The target is an ImmA/IrrE family metallo-endopeptidase from Listeria monocytogenes, or possibly one domain of it. The binding site consists mainly of strands and adjoining loops, with both hydrophobic and charged side chains.

Target sequence: MEMSEYIQQQIKKLVNIHETRNPFIIAKEKRILVLKEDLGEVYGYYNRVNRIKMIHLNNRFPEERQLFTCAHELCHALIHHDENTPQLSKQTIVSEWKVEKEANYFATQLLIDESHLEHYIDTIDKIISFYGLPEEMKKYL

Starting binder, an 80-residue helical miniprotein: SDDDEDLTEEEQIQELKDLAKVVLEHVKKMGASEKIKKLAKDFSEQVKDLMNAFVEEGMSYEEAKKELWEIIEDVKAKAQ

All structures and outcomes here are computed rather than measured, and real binding may differ. Mutations are always in the binder, and each variant is made from the current lead and compared with it.

## Variant 1

Is binding predicted to be stronger or weaker with E15P, M30F and E73T?

Result: Much weaker. No reliable pose emerges. In the starting design, binder E15 rests against target R51 and binder E73 against target K28, while M30 has no stable contact. Proline may disrupt helix 1, though its effect is not isolated.

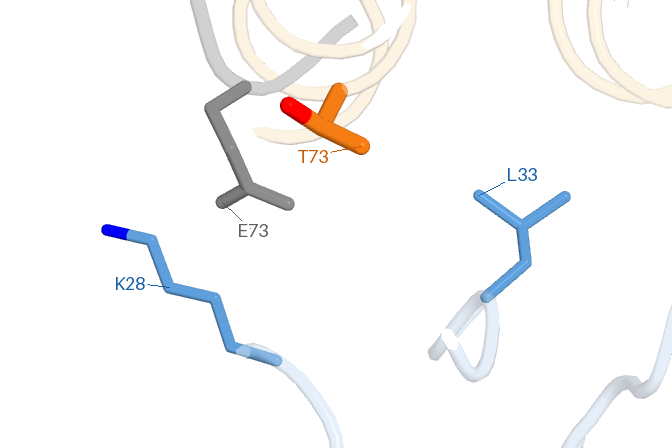
E73T, overlaid on the earlier pose, near target K28 and L33, with the old side chain gray, the new one orange and target residues blue. Dashes in these pictures mark polar contacts in a single prediction; the discussion ignores those that don't recur across predictions.

## Variant 2

How do D3E, H26Y and K66A alter the modelled interaction?

Result: They enhance it, and this becomes the current lead. Histidine 26 lay against target L35; tyrosine also reaches target K36 and hydrogen-bonds to its backbone, plausibly suiting the exposed strand. Binder D18 gains a hydrogen bond to target N50, and binder K29 a salt bridge to target E37. E3 gives up a backbone hydrogen bond to target R51, and position 66 still only grazes target R31.

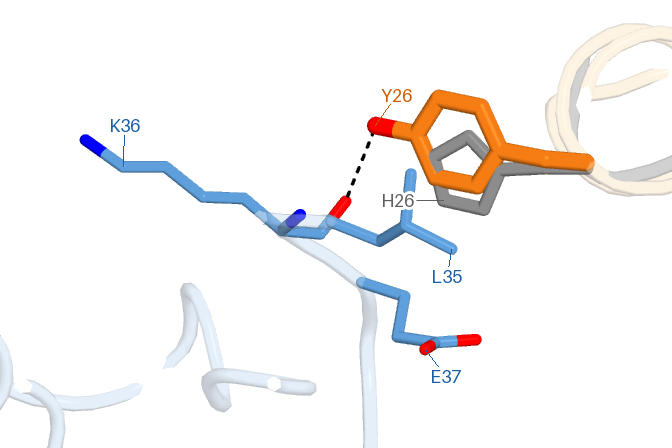
H26Y beside target L35, K36 and E37.

## Variant 3

Are E15D, L19I and V22S predicted to be harmful or helpful?

Result: Very harmful, apparently. The binder has no dependable pose. In the lead, E15 forms a salt bridge with target R51, while L19 and V22 cover target I52 and M54. A small polar serine and a differently branched isoleucine may fit that hydrophobic patch poorly.

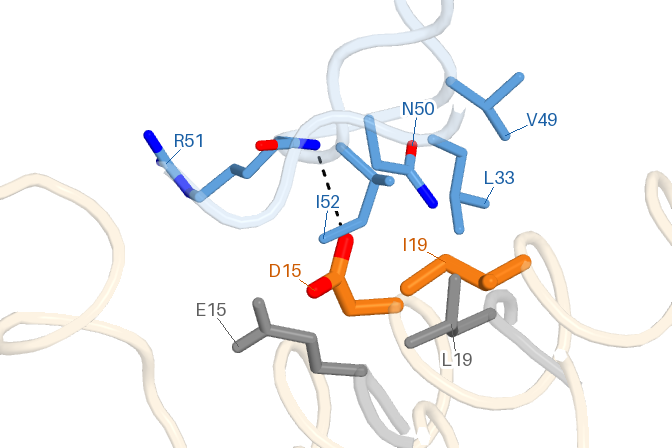
E15D and L19I with target L33, V49, N50, R51 and I52.

## Variant 4

Would swapping the current lead for the E15D, K76R variant improve predicted binding?

Result: No, a setback. D15 keeps the salt bridge to target R51, and R76 keeps the hydrogen bond to the backbone of target V34. These contacts leave the decline unexplained.

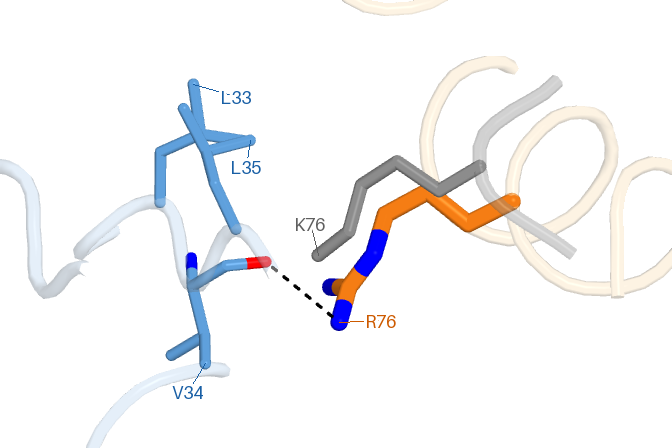
K76R beside target L33, V34 and L35.

## Variant 5

Is the S44A, E62P, A66K variant expected to improve on the current lead?

Result: No, a large step backward. It yields no trustworthy pose, although binder S44 and E62 had no lasting target contact and A66 only brushed target R31. Proline could distort helix 3, and the restored lysine might be repelled by that arginine.

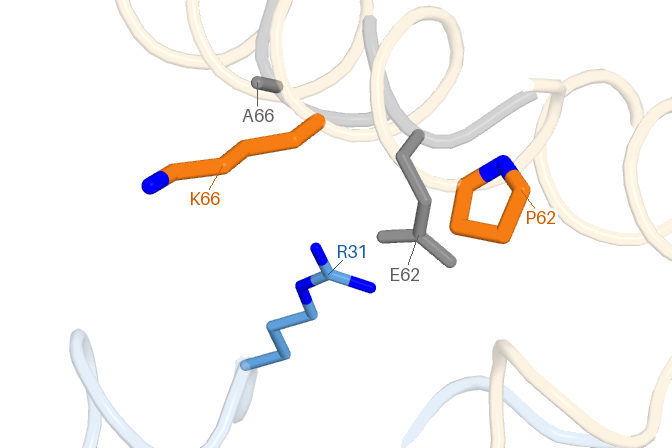
A66K and E62P with target R31.

## Variant 6

Do D4Q, L7W and V22F make predicted binding stronger or weaker?

Result: Much weaker. Q4 drops the salt bridge that D4 made with target R51, while W7 lies against that arginine as leucine did. F22 extends from target M54 to V49 and I52, but the binder shifts, losing its E15 salt bridge to target R51 and D18 hydrogen bond to target N50. The added bulk may push these polar pairs apart.

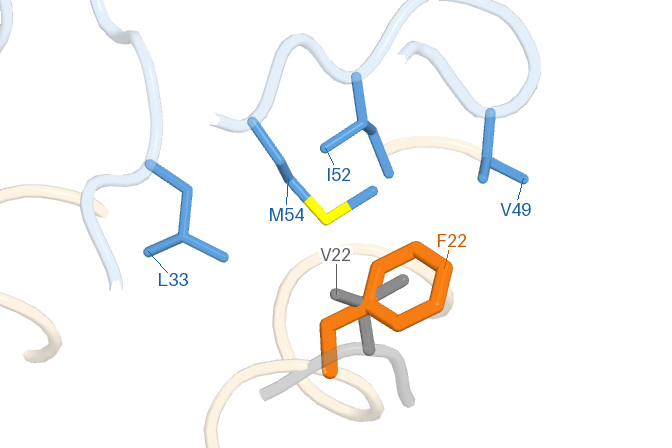
V22F among target L33, V49, I52 and M54.

## Variant 7

What do D18S, V23L and Y26F do to the computed interaction?

Result: They diminish it greatly. S18 loses the hydrogen bond to target N50, and L23 no longer sits on target L33. F26 lies along target L35, K36 and E37 but, lacking a hydroxyl, makes no hydrogen bond to the K36 backbone. Any of these losses could matter.

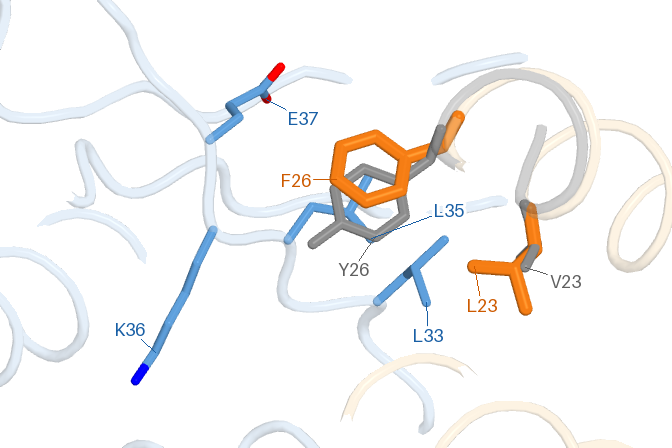
Y26F and V23L with target L33, L35, K36 and E37.

## Variant 8

Does the prediction find E3D, E15K and D18E harmful or helpful?

Result: Markedly harmful. D3 gains a salt bridge to target R48 and a backbone hydrogen bond to target R51. However, K15 puts positive charge beside R51 in place of a salt bridge, and E18 touches target N50 and I52 without the former hydrogen bond. Salt bridges from binder D4 to target R51 and binder K29 to target E37 also vanish, and the losses seem to outweigh the gains.

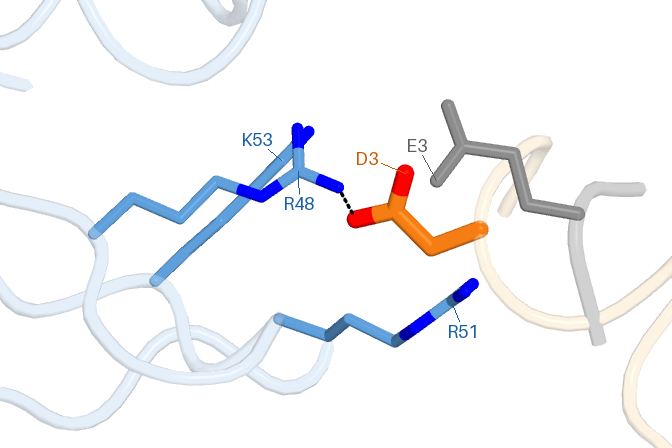
E3D near target R48, R51 and K53, with the old binder overlaid on the new pose.

## Variant 9

Would adopting E15Y, D18R and E73D give a better predicted binder?

Result: No, a major setback. Y15 contacts target R51 and I52 but cannot form a salt bridge, and R18 meets target N50 without hydrogen-bonding. D73 settles against target K28, while binder K29 loses its pairing with target E37. Removing acids from near target R51 is a plausible cost.

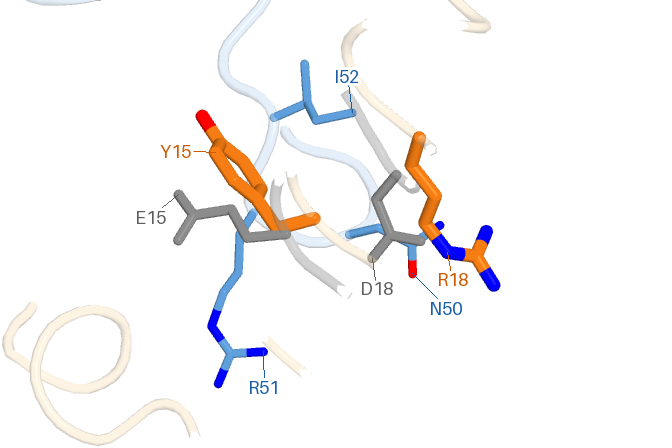
E15Y and D18R beside target N50, R51 and I52.

## Variant 10

Is the L19F, M30E variant predicted to surpass the current lead?

Result: No, it falls far behind. F19 adds target L33 to the contact with I52, binder D18 also reaches I52, and position 30 still just skims target K36. The contacts offer no clear reason, and more of them evidently need not mean a better design.

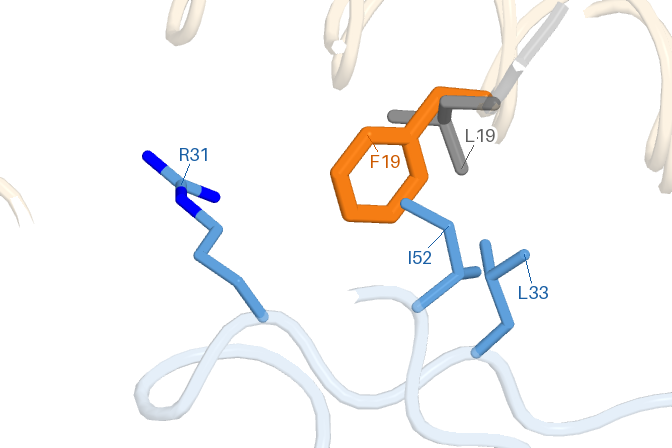
L19F beside target R31, L33 and I52.

## Variant 11

With E15D and Y26W, is the expected binding stronger or weaker?

Result: Stronger, and this is now the current lead. D15 retains the salt bridge to target R51. W26 keeps the contact with target L35 and the hydrogen bond to the K36 backbone, presumably through its ring NH, and now leans on target E37 instead of K36. E15D also appeared in losing variants, which suggests tryptophan helps, though neither mutation is tested alone.

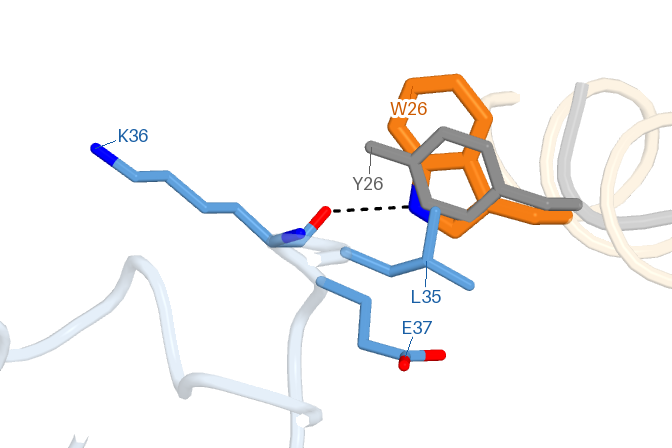
Y26W along target L35, K36 and E37.

## Variant 12

How is the predicted interaction altered by D15Q, W69Q and K76M?

Result: It is sharply diminished. Neutral Q15 touches target R51 without a salt bridge. Q69 abandons the surface of target R31 and L33 that tryptophan covered, and M76 cannot donate lysine's hydrogen bond to the target V34 backbone. A new salt bridge from binder E73 to target K28 evidently does not compensate.

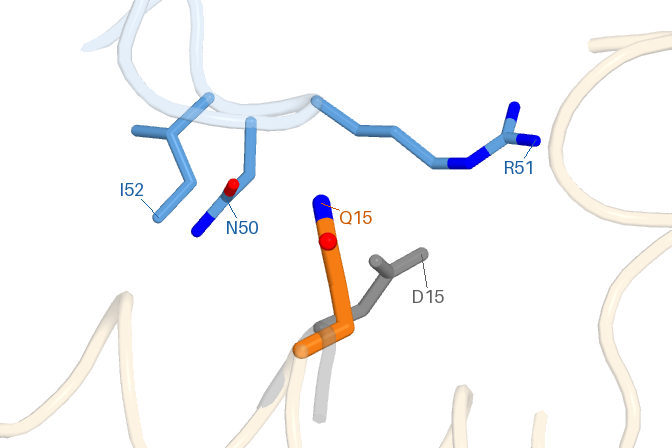
D15Q near target N50, R51 and I52.

## Variant 13

Should V22R and M30Y be expected to harm or help?

Result: They appear to harm it badly. No credible pose is found. Binder V22 sat on target M54, a hydrophobic spot that probably suits a long, charged arginine poorly. M30 only brushed target K36, and the tyrosine's role is unclear.

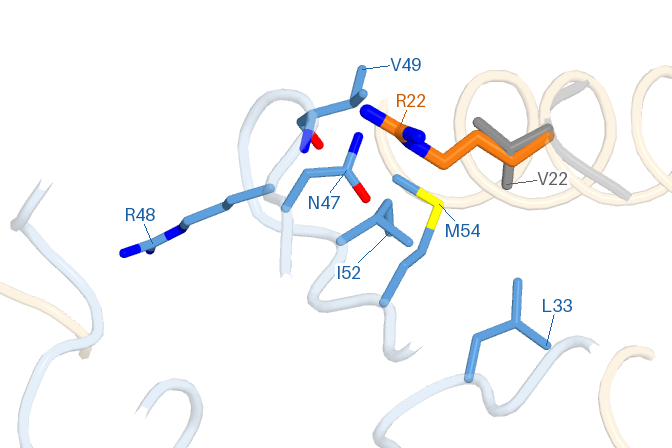
V22R, overlaid on the earlier pose, among target residues including V49, I52 and M54.

## Variant 14

Would switching to the W26Y, K29R, K65S variant improve modelled binding?

Result: Yes, an improvement, and it becomes the current lead. Y26 preserves tryptophan's contacts with target L35, E37 and the K36 backbone, and R29 preserves the salt bridge to target E37. Position 65 stays clear of the target, and binder E73 leaves target K28. Arginine may pair better with the glutamate, but the contacts do not reveal which mutation helps.

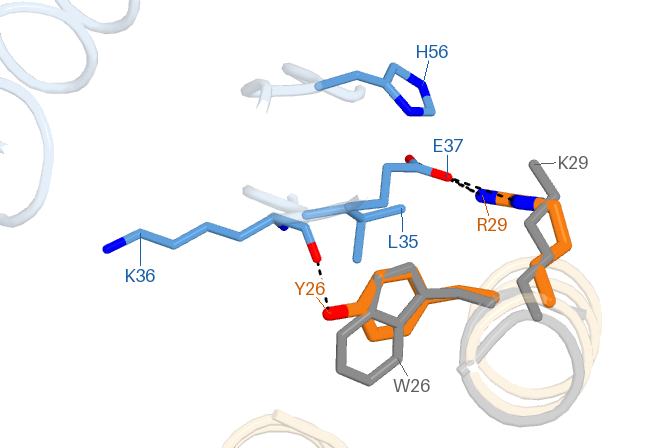
W26Y and K29R with target L35, K36, E37 and H56.

## Variant 15

Do R29K, M30E and Q80I make a predicted improvement on the current lead?

Result: No, a step backward. K29 now scarcely reaches target E37, E30 only grazes target K36, and position 80 remains out of contact. Binder V22 loses target V49, and binder Y26 loses target E37. Lysine formed the salt bridge in earlier leads, so the neighbouring acid at 30 may share the blame.

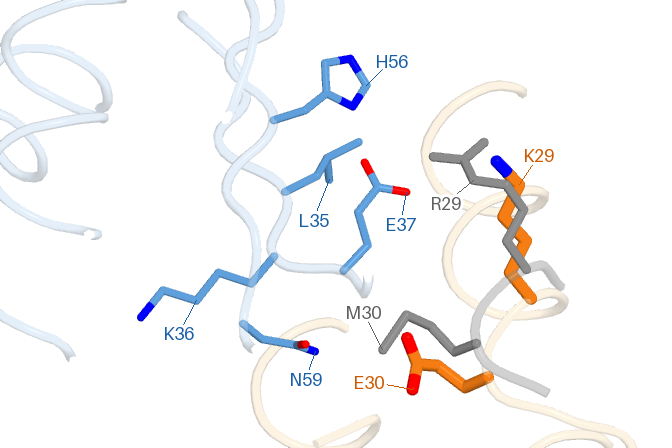
R29K and M30E near target L35, K36, E37, H56 and N59.

## Variant 16

Is computed binding stronger or weaker with D15N and I72V?

Result: Neither; about equal, so the lead stays. N15 touches target R51 without a salt bridge, but binder E11 forms one instead, perhaps compensating. Position 72 remains at the fringe of target L33, and binder K76 gains contact with target L33 and L35.

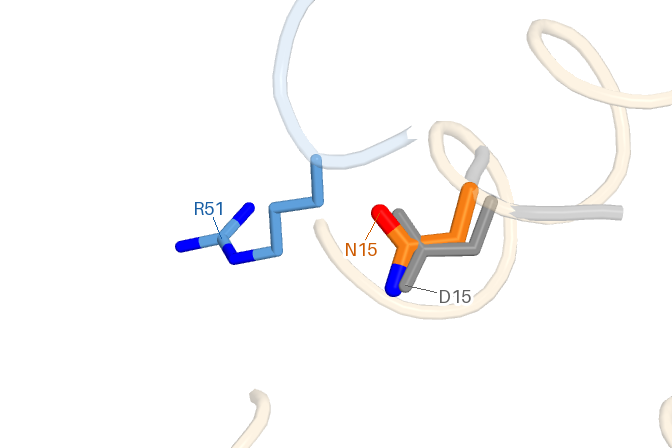
D15N beside target R51.

## Variant 17

How do W69E and K76Y change the expected interaction?

Result: They weaken it greatly. E69 forms a salt bridge with target R31 and still touches L33, while Y76 rests on target L35 without the hydrogen bond to the V34 backbone. The binder shifts: D15 moves from target R51 to N50, D18 loses N50, and Y26 gains a hydrogen bond to target N47. The original helix 3 contacts may help hold the whole binder in position.

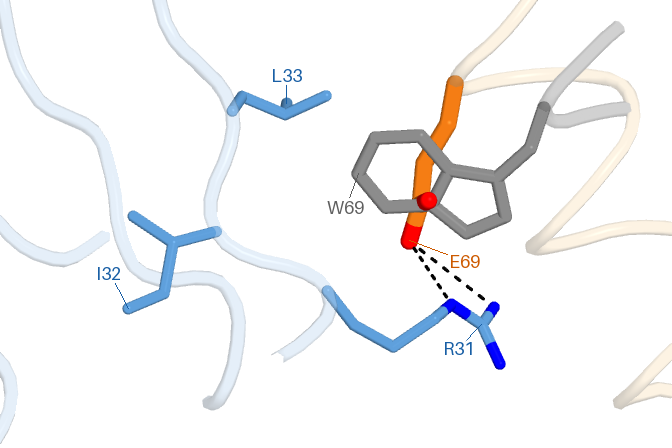
W69E beside target R31, I32 and L33.

## What the target wants

The best design is variant 14, which carries D3E, E15D, H26Y, K29R, K65S and K66A. It is predicted to be far better than the start, with a confidently modelled interface.

Final sequence: SDEDEDLTEEEQIQDLKDLAKVVLEYVKRMGASEKIKKLAKDFSEQVKDLMNAFVEEGMSYEEASAELWEIIEDVKAKAQ

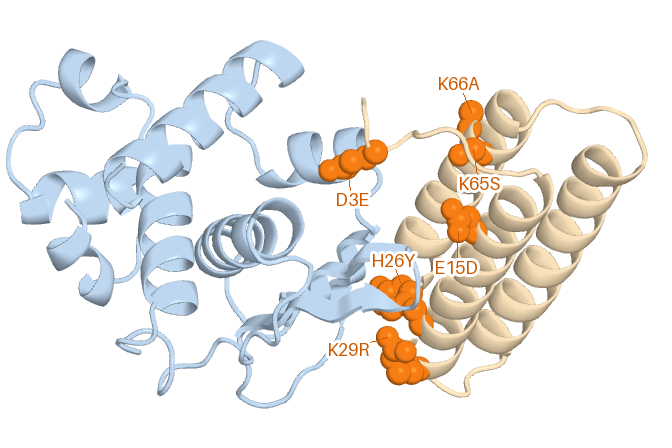
The final complex, with the target pale blue, the binder pale orange and side chains that differ from the start as orange spheres.

Mutations always came in groups, so preferences at single positions are inferences. On binder helix 1, the predictions favor an acid at 15 or nearby to pair with target R51, and D18 to hydrogen-bond to target N50. They favor modest hydrophobic side chains in the middle: L19 on target I52, V22 on target V49 and M54, and V23 on target L33. Position 26 suits an aromatic hydrogen-bond donor, tyrosine or tryptophan, that covers target L35 and reaches the K36 backbone. Position 29 suits a base facing target E37, arginine in the best design.

Elsewhere, the predictions favor keeping binder L7 against target R51, W69 over target R31 and L33, and K76 bonded to the target V34 backbone. They argue against helical prolines, positive charge at 15 or 18, bulkier or polar residues in the hydrophobic middle, and giving up backbone hydrogen bonds at 26 or 76. Every variant that replaced binder M30 also fared worse, despite its marginal contact.